Target, a gp53-like domain-containing protein from Enterobacter asburiae (the sequence may be one domain of it): TGGNIVAGQGLYESGGAVRVYSSNNPPPSTIIDAIGSGGGWQQDSSGLIMQMGVVNRVGPSTGVTFPRAFPNYCIGVLLTLNMYIGSLKDSDANIRVLSHDQNGFSYGAAGEPETTSFWVAFGK
Starting binder, a nanobody: QVQLVESGGGLVQPGGSLRLSCVASGFTFSRYSMNWFRQAPGKEREFVAGVFWNGGTTYYADSVKGRFTVSRDDAKNTVYLQMNSLKPEDTGVYYCKRQSAYIEGDLWGQGTQVTVSS

Modelled complex:
């Protein structure tokens, strides 16, 4: 009546076919792939995909292929330089995304070379 | 087995031309930006030219712009570097590189030697 329900094997509905969501049985979400030192991607139940990684700049423009092509579109890419430690040369390094599509993006930076950049991209 | 194999290097006189090829295998070539680098003895590898996956947007180091042309043929899984008006400064080992989404995924070829001398 006013007390708790305790279920030793879980709480179910729909004739036992569906387990009730709880902190021990959260709603499904898709977290895919080895999000390791290099990056990765995940997709939620709405179809939203987030992808991320760390890349080296290789020239005046650098093309980066996503770990997974977006099925429909890439909304956009955020990217930042990883600062290096040591002798800093003053420069307004203007990192910027130059283009993106379902397969990847390109970016460039004015001024100083850097060794790596972190990026994240969203789409469906 | 994922690999890149360069060919087409050699000895050429100043002002001459060479065409390098890089054949890729073991991955979906058409999805990747492909780059050429070079390394002279005692120096670090330097970027030369690159071509994007999206039908051939290209970019070049200032030192080769106007003389070198990078291109790709996705049906043959091959990227090319046409080198014209070669100079002694262009001497080095030329490497093909597949650009990755992350640092550990970069792939390099073994290189092909280009020597420009009289």
């Amino acid at each position: 009546t006013g007390g708790n329900i305790v279920a030793g094997q879980g709480l179910y509905e729909s004739g036992g076919a569906v387990r009730v969501y709880s902190s021990n049985n959260p709603p499904p979400s898709t977290i895919i792939d080895a999000i390791g030192s290099g990056g990765g991607w995940q997709q939620d139940s709405s179809g939203l995909i987030m992808q991320m990684g760390v890349v080296n700049r290789v020239g005046p423009s650098t093309g980066v292929t996503f770990p997974r092509a977006f099925p429909n579109y890439c909304i956009g890419v955020l990217l930042t330089l990883n600062m290096y430690i040591g002798s800093l040369k003053d420069s307004d390094a203007n990192i910027r995304v130059l283009s993106h599509d379902q397969n990847g993006f390109s970016y460039g930076a004015a001024g100083e070379p850097e060794t790596t950049s972190f990026w994240v991209a969203f789409g469906k | 087995q994922v690999q890149l194999v360069e060919s087409g290097g050699g000895l050429v006189q100043p002002g001459g031309s060479l065409r390098l090829s890089c054949v890729a295998s073991g991955f979906t070539f058409s999805r990747y930006s492909m780059n050429w680098f070079r390394q002279a003895p005692g120096k670090e590898r330097e970027f030369v030219a690159g071509v994007f996956w999206n039908g051939g947007t290209t970019y070049y180091a200032d030192s080769v712009k106007g003389r070198f042309t990078v291109s790709r043929d996705d049906a043959k899984n091959t990227v090319y570097l046409q080198m014209n008006s070669l100079k002694p400064e262009d001497t080095g080992v030329y490497y093909c590189k597949r650009q990755s989404a992350y640092i550990e995924g970069d792939l390099w070829g073994q290189g092909t030697q280009v020597t420009v001398s009289s």

Both chains are numbered sequentially as shown, so the nanobody positions do not follow an antibody numbering scheme. The structures and rankings described here all come from a structure prediction model, and no experiment has tested them.

The site on the target combines strands with neighbouring loops. One stretch, Val58 to Ala69, offers small residues, exposed backbone and the hydrophobic pair Phe66 and Pro67. Beside it lie a glycine-rich loop (Gly38 to Gly40), a strand edge at Val54 to Asn56, and a pocket-like group formed by Asp101, Asn103, Gly104 and Phe105. In the starting model, the nanobody's Arg31 and Ser33 (CDR1) lie against target Thr65 and Gly63. Framework residues Phe37 and Phe47 cover target Val58. From CDR2, Phe52 and Trp53 reach Gly63 and the Asp101 group, while Tyr59 rests on Ser61. In CDR3, Ala101 meets Phe66 and Pro67, Tyr102 meets Gly38, and Ile103 pairs backbone to backbone with Val54.

The first variant carries Trp53→His in CDR2 and Tyr102→Glu in CDR3. It scores below the starting design, which remains the working design. Trp53 had spread over target Gly63, Val64 and the Asp101 group, with a hydrogen bond to Asp101, and Tyr102 had rested on Gly38. The model no longer places the complex dependably, so the new contacts cannot be read. The loss of aromatic surface at both positions may contribute.

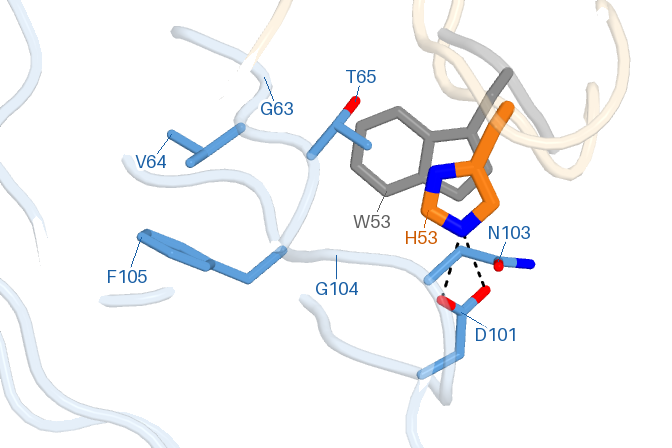
Close-up of Trp53→His, old side chain gray and new one orange, with target residues including Gly63, Asp101 and Phe105 in blue. These views use one predicted model apiece and draw its polar contacts as dashes; the description keeps to bonds found in a majority of the models.

Next come two CDR2 substitutions, Trp53→Tyr and Tyr59→Gln. This variant ranks higher and becomes the working design. Tyr53 keeps the hydrogen bond to target Asp101 and adds others to the backbone of Gly104 and Phe105, giving up only the contact with Gly63. Gln59 still rests on target Ser61 and now also hydrogen-bonds to its side chain and backbone. Polar groups that can bond while keeping contact probably suit both places, though the pair was tested together.

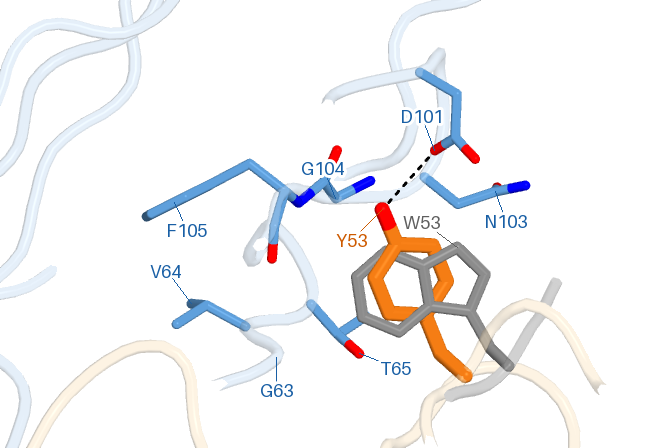
Close-up of Trp53→Tyr beside target Val64, Asp101, Asn103, Gly104 and Phe105.

Ser100→His and Tyr102→Ser, both in CDR3, form the following variant. It scores about level with the working design and is not carried forward. Residue 100 only grazes target Val55 and Val64, before and after. At 102, Tyr lies on target Gly39 and Ser on Gly38. The contacts barely change, in keeping with the result, but opposing effects of the two substitutions could also cancel.

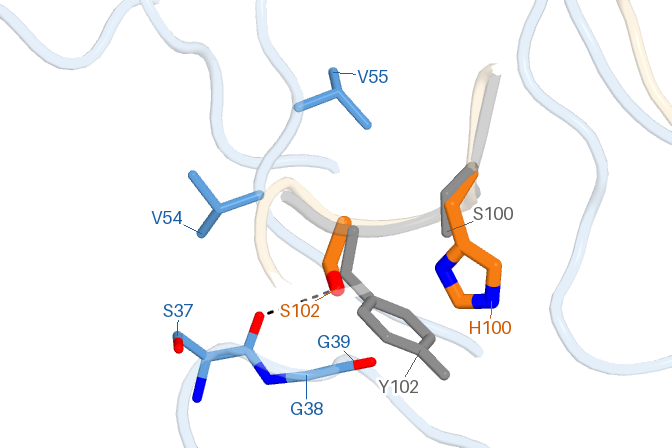
Close-up of Ser100→His and Tyr102→Ser near target Ser37, Gly38, Gly39, Val54 and Val55.

Another CDR3 pair, Ala101→Pro and Tyr102→Phe, is predicted to strengthen binding, and both substitutions enter the working design. Pro101 keeps its contact with target Pro67 and its backbone hydrogen bond to Trp119, and now also lies against Trp119. Phe102 spreads from Gly39 alone to Gly38, Gly39, Gly40, Gly53 and Pro67. Ile103 loses contact with Val55 and Asn56 in exchange. The larger nonpolar surface is a likely reason, without showing which substitution matters more.

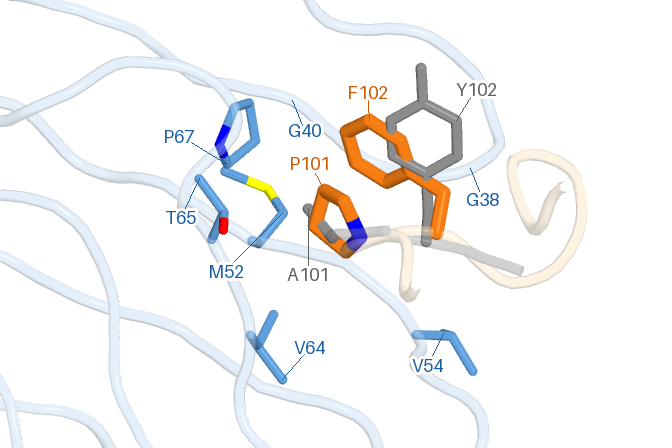
Close-up of Ala101→Pro and Tyr102→Phe, with target residues including Gly38, Gly40, Val54 and Pro67.

The variant with Tyr53→Phe and Lys97→Ser ranks lower, so the working design stands. Phe53 still covers target Gly63, Asn103, Gly104 and Phe105, but the hydrogen bonds to Asp101 and to the backbone of Gly104 and Phe105 are gone, since phenylalanine has no hydroxyl. Lys97, at the base of CDR3, had only grazed Val58, and Ser97 makes no steady contact. Ser33, Gln99 and Pro101 each lose a contact as well, so the drop cannot be pinned on residue 53 alone.

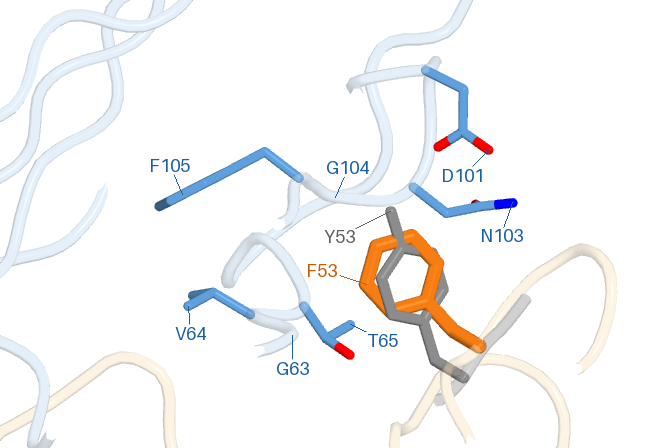
Close-up of Tyr53→Phe beside target Gly63, Asp101, Gly104 and Phe105.

Gln59→Asn and Pro101→Ala are then combined, and the variant scores below the working design, which is kept. Asn59 retains the hydrogen bonds to target Ser61 but, being shorter, no longer rests against it. Ala101 keeps Pro67 and the backbone bond to Trp119 yet loses contact with the Trp119 side chain. Elsewhere, Asp106 drops its hydrogen bond to Asn56, while Ile103 regains Val55. Reduced side-chain size at both positions fits the result, but the shares cannot be separated.

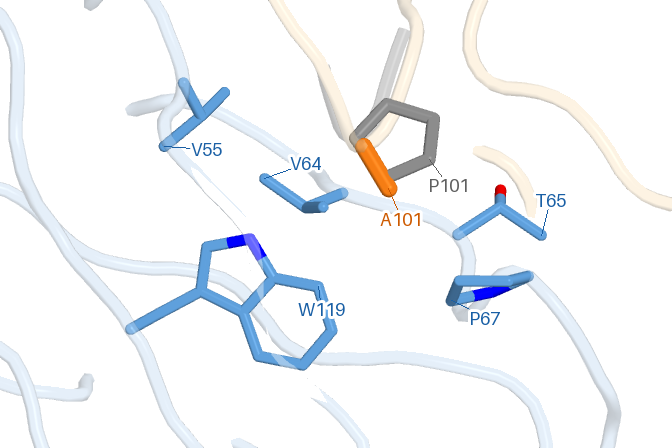
Close-up of Pro101→Ala near target Val55, Val64, Thr65, Pro67 and Trp119.

Phe102→Thr, tested alone, is predicted to weaken binding, and Phe102 stays. The phenylalanine covers target Gly38, Gly39, Gly40, Gly53 and Pro67; the smaller threonine only brushes Gly39, Val54 and Val55. Pro101 also loses Trp119, although Ile103 gains Val55. Lost aromatic surface over the glycines is the probable cause.

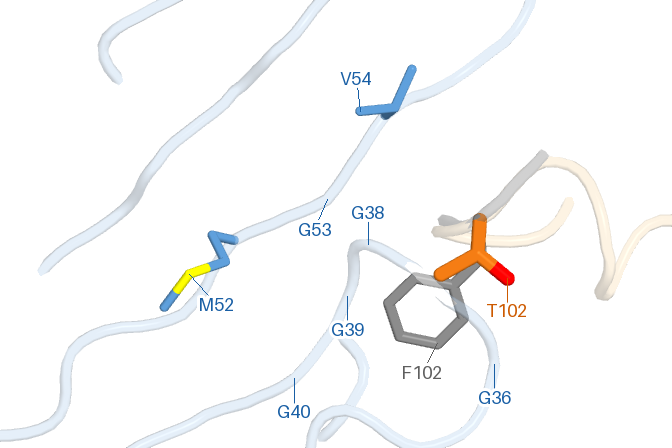
Close-up of Phe102→Thr over the target's Gly38, Gly39, Gly40 and Gly53.

A variant with Phe52→Gln in CDR2 and Ile103→Asn in CDR3 scores far below the working design and is dropped. Phe52 had covered target Ser61, Thr62, Gly63 and Ser106, and Ile103 had lain on Val54 and Thr116 while its backbone paired with Val54. No reliable placement remains to show what replaces them. Polar side chains probably fit poorly where these nonpolar ones sat, but the two effects are not separated.

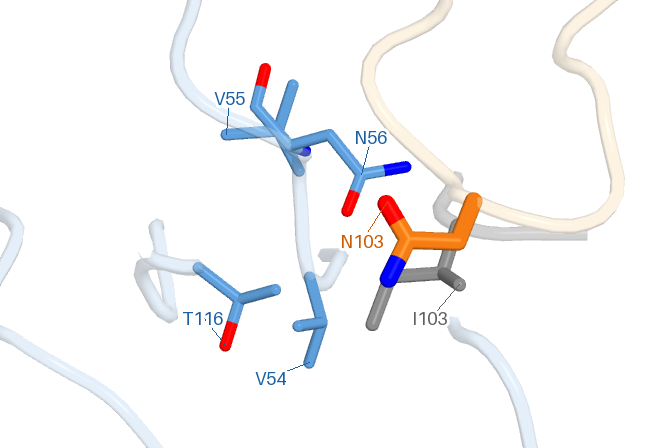
Close-up of Ile103→Asn, laid onto the earlier design's pose, with target Val54, Val55, Asn56 and Thr116.

With Ser100→Gly as its only substitution, the next variant ranks lower and is not adopted. Residue 100 itself explains little, because serine and glycine alike only graze the target. The changes are in its neighbours: Gln99 loses its contact with target Thr62 and its hydrogen bond to the backbone of Asn56, and Pro101 loses Trp119, while Ile103 gains Val55 and Asn56.

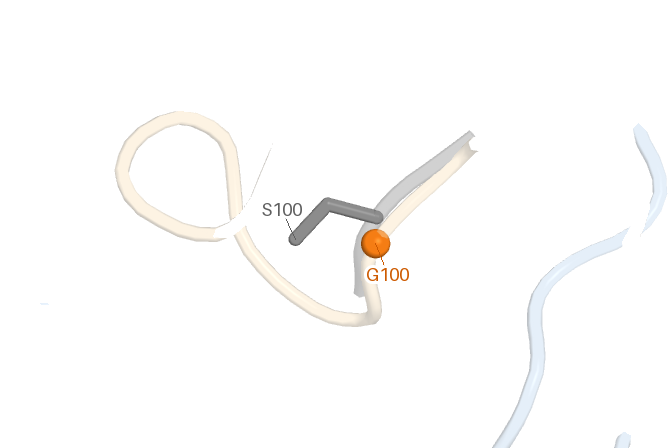
Close-up of Ser100→Gly in CDR3, where no target residue is close enough to be drawn.

Gln99→Gly, also made alone, falls far below the working design, so Gln99 is retained. Its side chain hydrogen-bonds to the backbone of target Asn56 and lies on Thr62. Glycine has no side chain to do either, which probably accounts for much of the loss; the model gives no dependable pose for the variant.

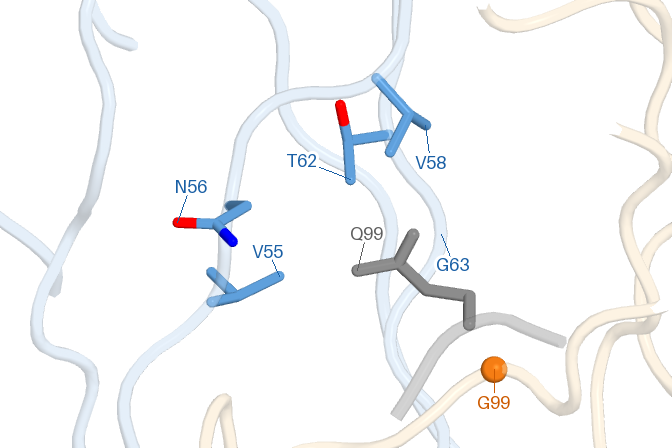
Close-up of Gln99→Gly with target Val55, Asn56, Val58, Thr62 and Gly63.

Two CDR1 substitutions, Ser33→Gly and Asn35→Gly, give a variant that scores far below the working design and is set aside. Ser33 had touched target Gly63 and hydrogen-bonded to its backbone; Asn35 had only skimmed Val58. The interface is not confidently modelled afterwards. Loss of the serine hydroxyl is a plausible contributor, though Asn35 changed too.

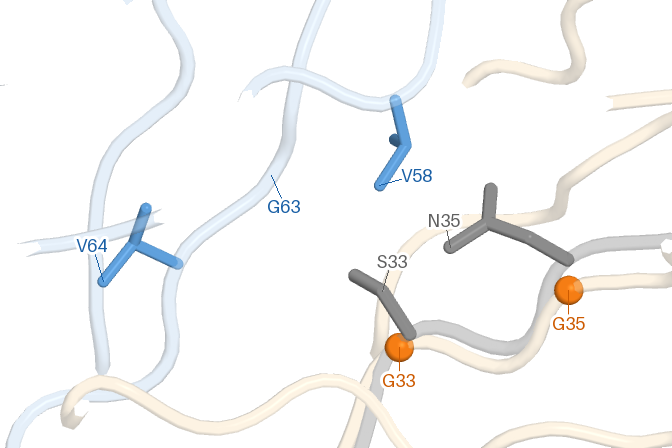
Close-up of Ser33→Gly and Asn35→Gly near target Val58, Gly63 and Val64.

Lys97→His, a single substitution, ranks higher and is carried forward. The contacts do not explain why: both side chains merely graze target Val58, and Phe102 even gives up Gly53.

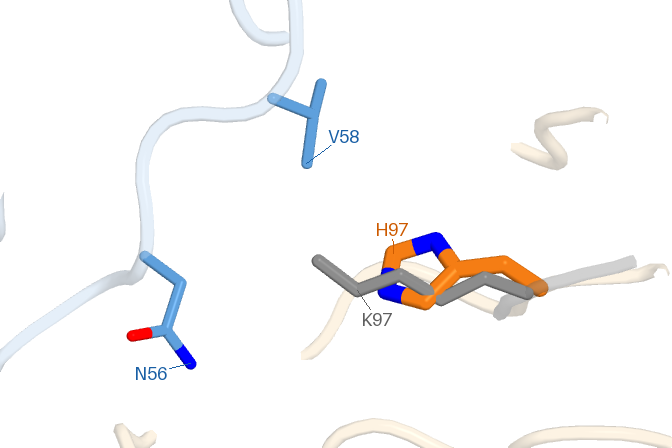
Close-up of Lys97→His near target Asn56 and Val58.

The variant pairing Ser33→Gly with Pro101→Val is predicted to weaken binding severely, and the working design is unchanged. Ser33 had bonded to the backbone of target Gly63, and Pro101 had lain against Pro67 and Trp119. Without a trustworthy pose, neither replacement can be judged separately, but losing the serine hydroxyl may again contribute.

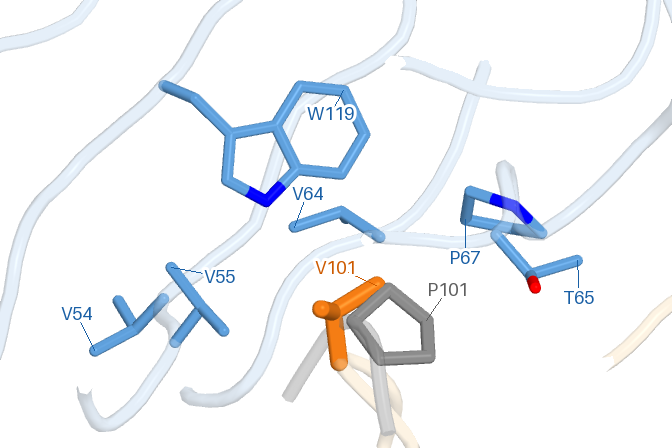
Close-up of Pro101→Val with target residues including Val55, Pro67 and Trp119.

Arg31→Ser in CDR1 and His97→Val in CDR3 make up another variant, which scores far below the working design and is rejected. Arg31 had rested on target Thr65, with a backbone hydrogen bond there and a side-chain one to the backbone of Phe66, whereas His97 had only grazed Val58. The pose is again unreliable. The short serine probably cannot replace arginine's reach, but residue 97 may also matter.

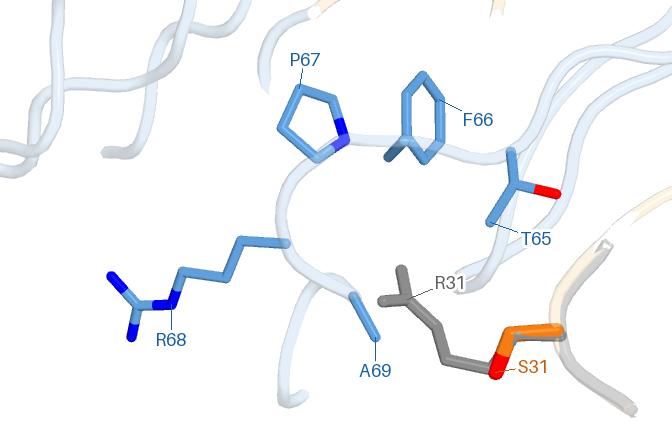
Close-up of Arg31→Ser, laid onto the earlier design's pose, with target Thr65, Phe66, Pro67, Arg68 and Ala69.

Gln59→Leu alone ranks below the working design, and Gln59 remains. Leucine still rests on target Ser61 but makes neither of glutamine's hydrogen bonds, because its side chain is nonpolar. That loss is the likely reason.

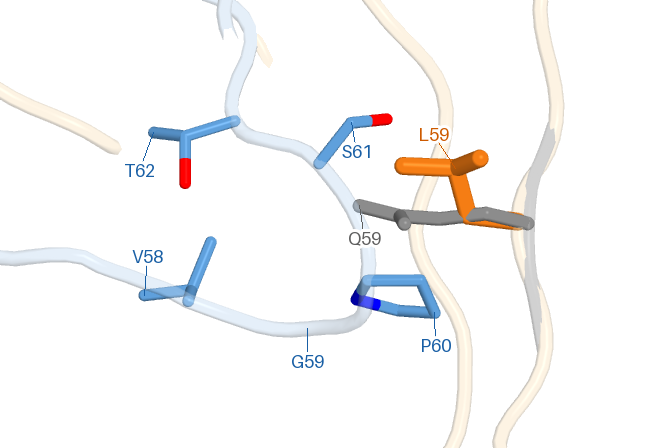
Close-up of Gln59→Leu near target Val58, Gly59, Pro60, Ser61 and Thr62.

Ile103→Val, again alone, scores about the same as the working design and is not carried forward. The backbone hydrogen bonds to target Val54 and Asn56 persist, as does contact with Val54 and Thr116. Valine also touches Val55 and Asn56, and Phe102 regains Gly53, but these gains bring no predicted advantage. The two similar nonpolar side chains appear interchangeable here.

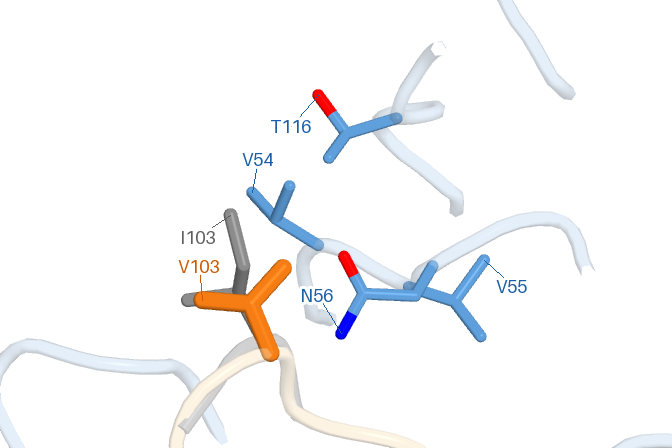
Close-up of Ile103→Val beside target Val54, Val55, Asn56 and Thr116.

The best design overall is therefore the working design that carries Trp53→Tyr, Tyr59→Gln, Lys97→His, Ala101→Pro and Tyr102→Phe: QVQLVESGGGLVQPGGSLRLSCVASGFTFSRYSMNWFRQAPGKEREFVAGVFYNGGTTQYADSVKGRFTVSRDDAKNTVYLQMNSLKPEDTGVYYCHRQSPFIEGDLWGQGTQVTVSS

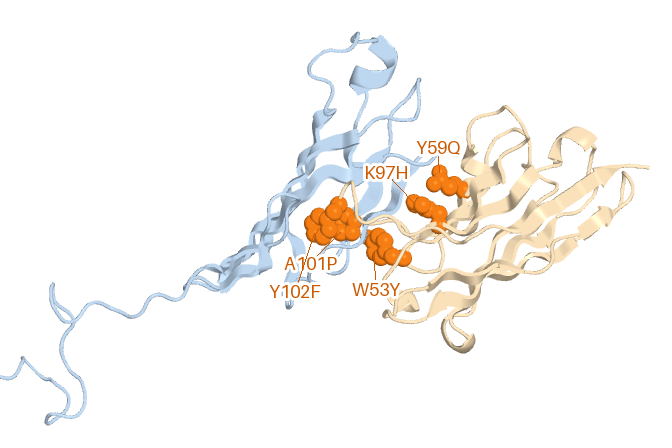
The whole final complex, target pale blue and binder pale orange, with the side chains that differ from the starting design as orange spheres.

It ranks far above the starting design, though the model is only moderately confident in its interface.

For this target, the predictions favor a binder that joins aromatic and nonpolar cover to well-placed hydrogen bonds. Position 53 favors tyrosine, which covers the Asp101 to Phe105 group and bonds within it; His and Phe fared worse, each alongside a second substitution. Position 59 needs length and polarity together to serve target Ser61: Leu lacks the bonds, and Asn, tested in a pair, lacks the contact. Gln99 looks essential beside Asn56 and Thr62, at least against glycine. In the improved design, Phe102 is preferred over Thr on the glycine-rich loop, and Pro101 appears to suit Pro67 and Trp119, though its replacements were never tested alone. Position 103 accepts Ile or Val, while a polar Asn is a risk. Arg31, Ser33 and Phe52 are best kept, with the caution that each was changed only in company. His97 helps for reasons the contacts do not show, and Ser100 is better not reduced to glycine, even though it hardly meets the target.